Interviewer: The target is a Dot/Icm secretion system substrate from Legionella, possibly a single domain of it: MATSSNEFAALVNQLHKSPNDPAIKAAVVQHLPKVLALAQDNPMALYHLAHIYPPNSSQYKQTMRQSANLGCTNAMLVMCQILAKTDDVNDLRKAVHYLGMIQRSNDSYIIGQAKKLVTEYPLLARTMREHAQPRLYHNNNIHQFFTRQPEKEVNSKYIDAAACKI

The starting nanobody, numbered sequentially along its chain, is: EVQLQESGGGLVQAGGSLRLSCAASGSISDALYAGWYRQAPGKQREVVAVISSIGLIYYVDSVKGRFTISRDNAKNTVYLQMNSLKPEDTAVYYCNVNFVLRGFTTEWGKGTLVTVSS

Designer: Every structure here, and every verdict on whether a change helps binding, is computed rather than measured.

Interviewer: The first round makes Tyr58Arg in the binder's CDR2. What happens?

Designer: It is predicted to be harmless but no real gain, so Tyr58 stays. Both side chains lie against the target's Val29 and Gln30. Arginine's long stem and flat tip can probably stand in for the ring.

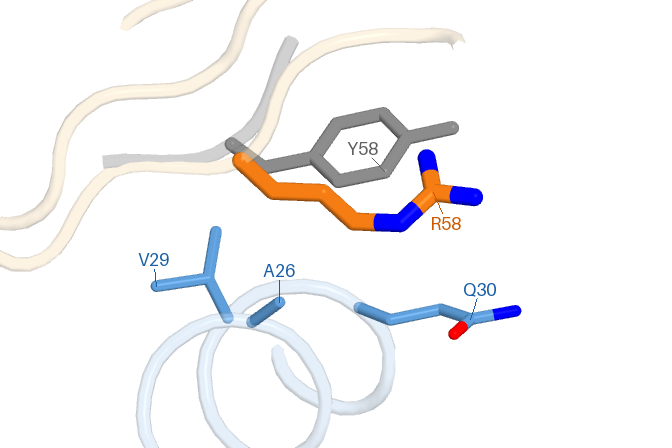
Tyr58Arg beside the target's Ala26, Val29 and Gln30, with the old side chain gray, the new one orange and target residues blue. Here and below, any dashes link polar atoms that lie close in one sampled model; only those that persist from model to model count as bonds in the text.

Interviewer: What about Tyr33Leu, in CDR1?

Designer: The modelled interaction gets stronger, and this becomes the working design. Leucine keeps tyrosine's contacts with the target's Leu32 and Pro33 and adds Leu36, which the binder's Phe104 gives up. A branched, fully nonpolar side chain seems to suit this hydrophobic helix face.

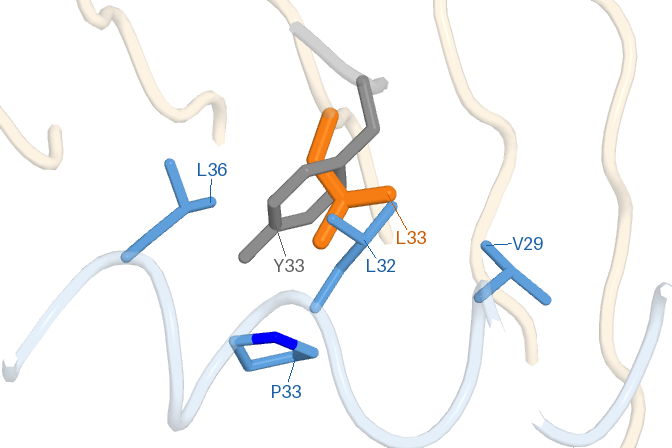
Tyr33Leu with the target's Val29, Leu32, Pro33 and Leu36.

Interviewer: And its neighbor in the binder, Leu32Phe?

Designer: That scores below the working design, so leucine stays. It touches the target's Leu36, Leu49 and Tyr53. Phenylalanine keeps those and adds the target's Leu32 and Ile52, while the binder's Ser53 and Ile54 gain contact with Tyr53. The extra contacts don't explain the loss, though the rigid ring may fit awkwardly.

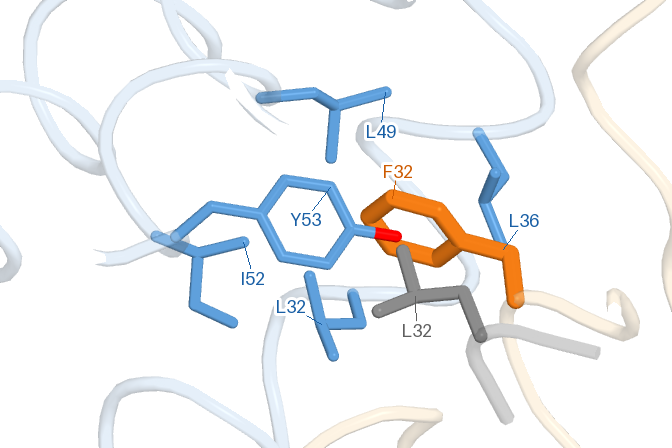
Leu32Phe among the target's Leu32, Leu36, Leu49, Ile52 and Tyr53.

Interviewer: How does Leu101Pro fare in CDR3?

Designer: It is less likely to bind, by the model, and is dropped. Leucine rests on the target's helical Gln59, Gln62 and Thr63, whereas the proline variant cannot be placed reliably. Proline restricts the backbone, which may distort the loop.

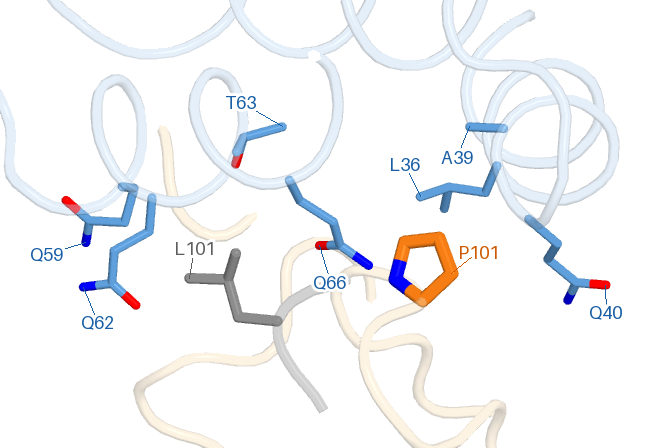
Leu101Pro laid onto the earlier design's pose, near the target's Gln59, Gln62, Thr63 and Gln66.

Interviewer: Next comes Gly55Asp, in CDR2.

Designer: The modelled interaction weakens, so glycine stays. It has no consistent contact with the target, yet with aspartate the docking becomes uncertain. Contacts offer no explanation; perhaps the turn needs glycine's flexibility or tolerates charge poorly.

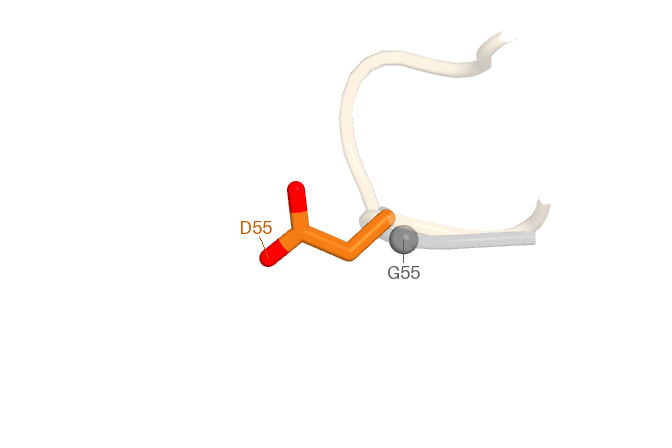
Gly55Asp, with no target residue close enough to draw.

Interviewer: What does Leu32Val/Tyr58Leu/Val100Asn do?

Designer: It is predicted to be very harmful and is discarded. The binder's Leu32 and Tyr58 both get smaller, and Val100, which touches the target's Leu49, turns polar. No dependable binding arrangement emerges. Lost hydrophobic packing is plausible, but this round cannot divide the blame.

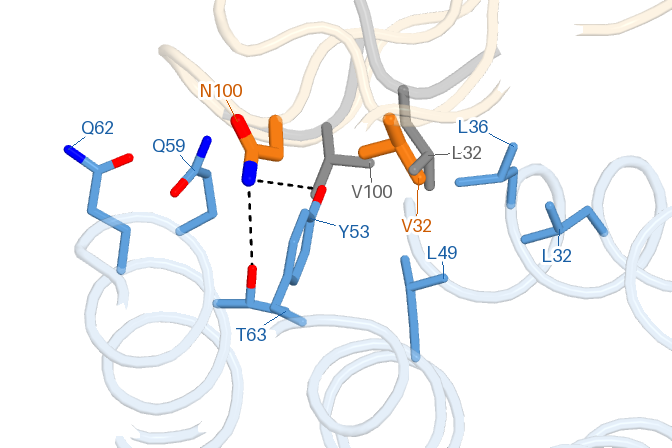
Val100Asn and Leu32Val near the target's Leu32, Leu36, Leu49 and Tyr53.

Interviewer: And Leu33Tyr/Leu56Phe/Tyr58Ser?

Designer: That scores far below the working design, which stands. It undoes the favorable leucine at 33, puts a ring where Leu56 meets the target's Lys25, Val28 and Val29, and removes the ring covering Val29 and Gln30. The binder's position becomes unclear, and any of these changes could contribute.

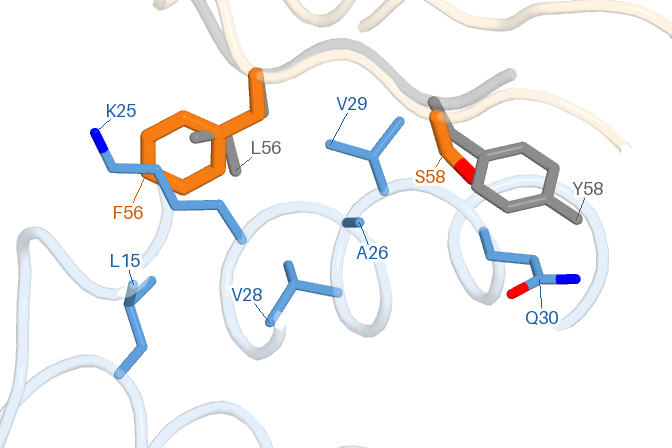
Leu56Phe and Tyr58Ser near the target's Lys25, Val28, Val29 and Gln30.

Interviewer: What does Tyr58Leu do alone?

Designer: It makes the modelled interaction weaker and is not kept. Tyrosine's contacts with the target's Val29 and Gln30 give way to an uncertain placement. Since arginine is tolerated, reach or a flat surface may matter more here than hydrophobicity.

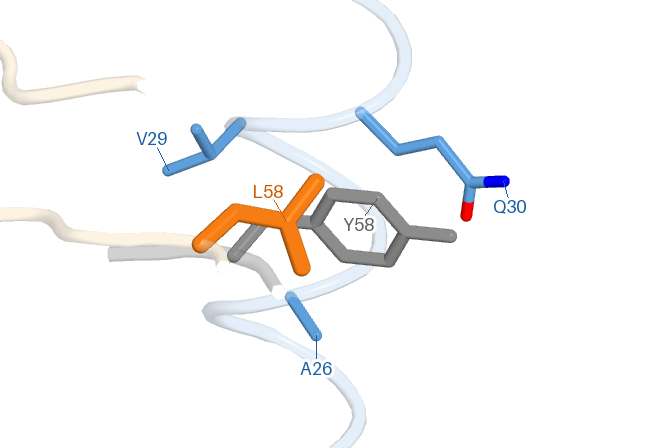
Tyr58Leu beside the target's Ala26, Val29 and Gln30.

Interviewer: Then Tyr58Thr?

Designer: Binding is much less likely, by the model, so tyrosine remains. Again the complex is poorly defined. Threonine has a hydroxyl too, but is probably too short to cover the target's Val29 and Gln30.

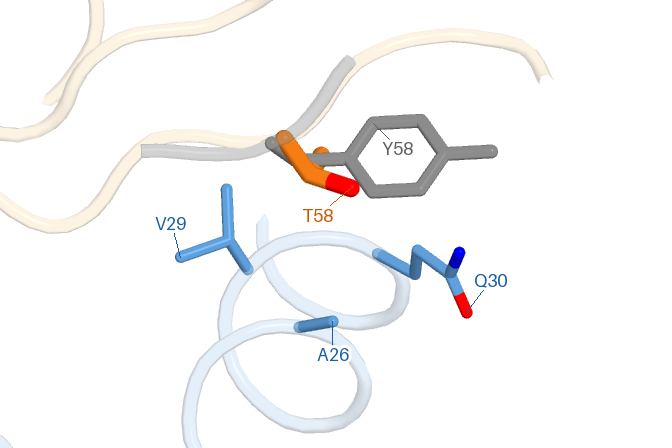
Tyr58Thr beside the target's Ala26, Val29 and Gln30.

Interviewer: The next round combines Ile54Val/Tyr58Phe/Leu101Gln.

Designer: Together they are predicted to be helpful, and all enter the working design. Val54 keeps the contact with the target's Ile52 and adds Tyr53. Phe58 still covers Val29 and Gln30, suggesting that the hydroxyl is dispensable. Gln101 stays against Gln59 and Gln62, and hydrogen-bonds to Tyr53 and Thr63, a sensible match for that polar patch. The binder's Leu56 also reaches the target's Leu15. No single change can be given the credit.

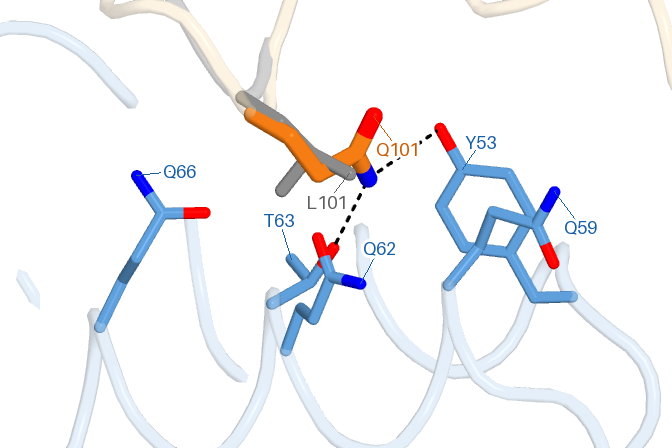
Leu101Gln with the target's Tyr53, Gln59, Gln62, Thr63 and Gln66.

Interviewer: How does Leu32Phe fare on this background?

Designer: The modelled interaction gets much weaker, and the change is rejected. The binder's leucine sits against the target's Leu36 and Tyr53, while phenylalanine leaves no convincing fit. The space may be too tight for a ring.

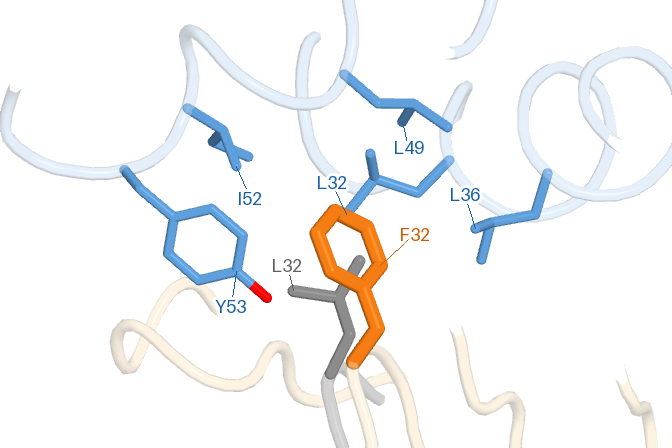
Leu32Phe among the target's Leu32, Leu36, Leu49, Ile52 and Tyr53.

Interviewer: What about Ser53Gly, in CDR2?

Designer: It scores below the working design, so serine stays. Serine only grazes the target's Tyr53, and glycine makes no lasting contact. Elsewhere, the binder's Leu56 gains the target's Ile52 and Val100 loses Leu49. Such a light touch hardly explains the result; serine may help hold the loop's shape.

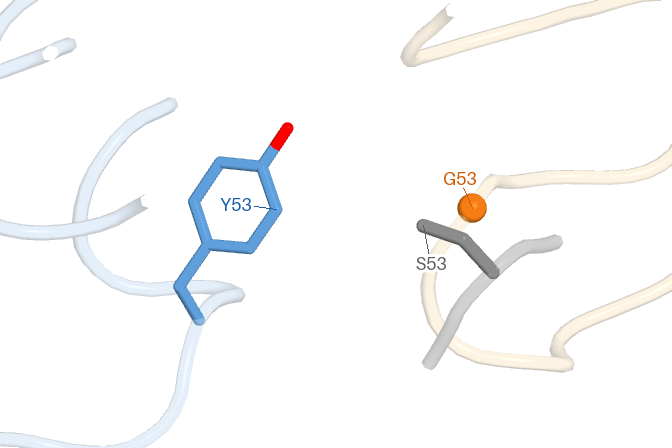
Ser53Gly beside the target's Tyr53.

Interviewer: And Leu56Val, in the same loop?

Designer: That is predicted to be strongly harmful, and leucine is retained. It spans the target's Leu15, Lys25, Val28 and Val29, whereas the valine variant finds no trustworthy position. Valine is shorter and branches next to the backbone, so it probably cannot fill this largely nonpolar site.

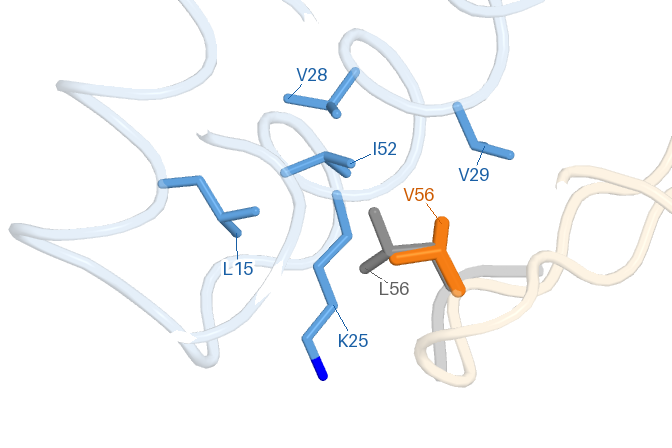
Leu56Val laid onto the earlier design's pose, with the target's Leu15, Lys25, Val28, Val29 and Ile52.

Interviewer: Back in CDR3, what comes of Arg102Gly?

Designer: The modelled interaction gets much stronger, making this the working design. Neither residue holds a contact with the target, but the binder shifts. Its Leu32 leaves the target's Leu36, meets Thr63 and forms a backbone hydrogen bond with Tyr53. Its Leu33 trades Pro33 for Leu49, and Leu56 lets go of Leu15. The benefit looks indirect: glycine's flexibility, or shedding a bulky charge, may let the loops settle differently.

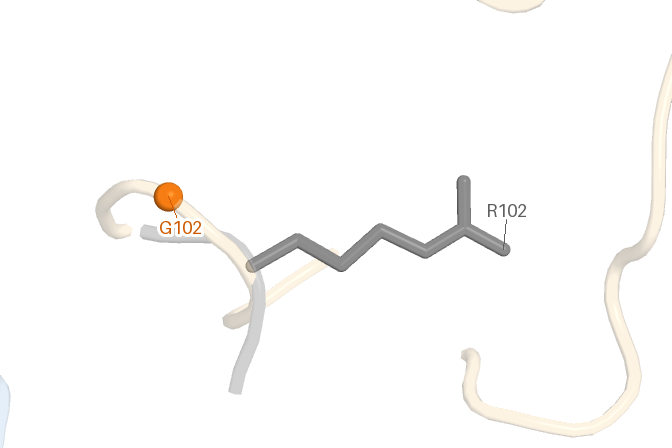
Arg102Gly with the old binder laid onto the new pose, and no target residue close enough to draw.

Interviewer: Further along the loop, Phe104Ser?

Designer: It is less likely to bind, by the model, so phenylalanine stays. The ring lies on the target's Ala39, Gln40 and Leu46. Serine keeps Ala39 and Gln40 and hydrogen-bonds to Leu36's backbone, but loses Leu46. The binder moves, giving up its newly gained contacts with Tyr53, Thr63 and Leu49 while picking up Ile52, Pro33 and Val28. The hydrogen bond apparently cannot replace the ring's packing.

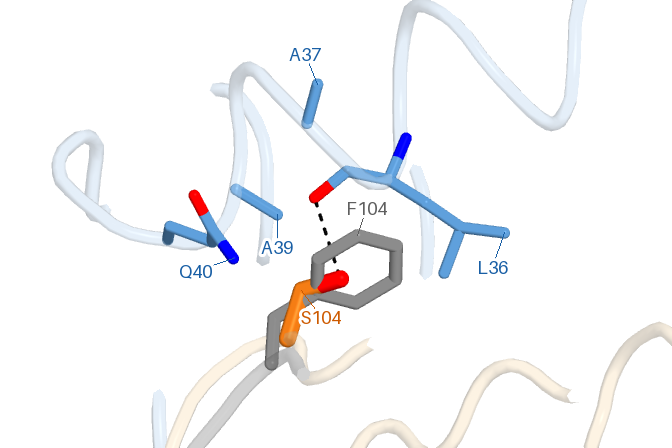
Phe104Ser with the old binder laid onto the new pose, beside the target's Leu36, Ala37, Ala39 and Gln40.

Interviewer: What does Leu32Phe do with Gly102 in place?

Designer: It scores far below the working design and is set aside. The binder's Leu32 now nestles against the target's Tyr53, Gln59 and Thr63, with its backbone bonded to Tyr53. With phenylalanine, the model cannot settle on a complex. The ring loses on each background, which suggests a mismatch of size or shape.

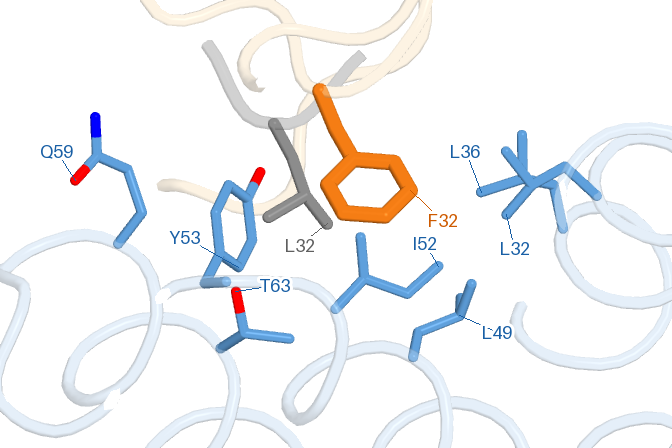
Leu32Phe near the target's Leu36, Leu49, Tyr53, Gln59 and Thr63.

Interviewer: And Gln101Pro?

Designer: The modelled interaction gets far weaker, so glutamine stays. Since the shift, Gln101 has no stable target contact, whereas proline touches the target's Ala39, Gln40 and Leu46 and makes a backbone hydrogen bond with Gln66. But the binder moves again, gaining contacts with Leu36, Pro33 and Val29 while CDR1 loses the Tyr53 bond, Thr63 and Leu49. As with Leu101Pro, proline may force an unfavorable loop shape.

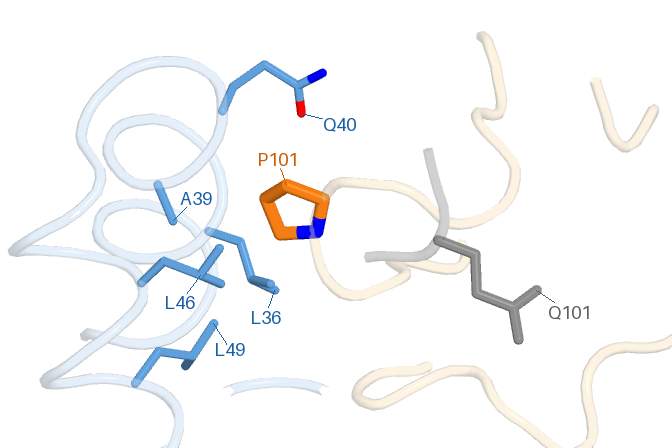
Gln101Pro with the old binder laid onto the new pose, near the target's Leu36, Ala39, Gln40, Leu46 and Leu49.

Interviewer: Which design comes out best overall?

Designer: The one carrying Tyr33Leu/Ile54Val/Tyr58Phe/Leu101Gln/Arg102Gly. It scores far above the start, though its predicted interface is only moderately certain.

Its sequence is: EVQLQESGGGLVQAGGSLRLSCAASGSISDALLAGWYRQAPGKQREVVAVISSVGLIFYVDSVKGRFTISRDNAKNTVYLQMNSLKPEDTAVYYCNVNFVQGGFTTEWGKGTLVTVSS

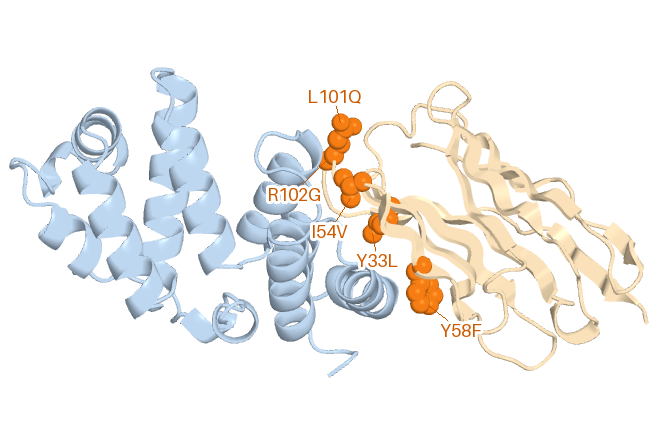
The whole final complex, with the target pale blue, the binder pale orange and side chains that differ from the start as orange spheres.

Interviewer: So what does this target want from a binder?

Designer: The predictions favor well-fitted nonpolar side chains on its helices and around its loop residue Tyr53. In CDR1, that means leucine at 32, against the target's Tyr53, Gln59 and Thr63, and leucine at 33, against its Leu32, Leu36 and Leu49. In CDR2, Val54 meets Ile52 and Tyr53, and leucine suits position 56 beside Lys25, Val29 and Ile52. Position 58 does well with a ring over Val29 and Gln30, though arginine is tolerated.

In CDR3, the predictions favor phenylalanine at 104, on the target's Ala39, Gln40 and Leu46, and glycine at 102, probably for loop shape. The binder's Val47, Asn98 and Val100 add packing and Thr106 hydrogen-bonds to Gln40, but none is tested alone.

They disfavor phenylalanine at 32, shorter side chains at 56, 58 and 104, proline at 101, and swapping Ser53 for glycine or Gly55 for aspartate. Extra contacts alone do not ensure stronger predicted binding, and a residue that makes none can matter greatly.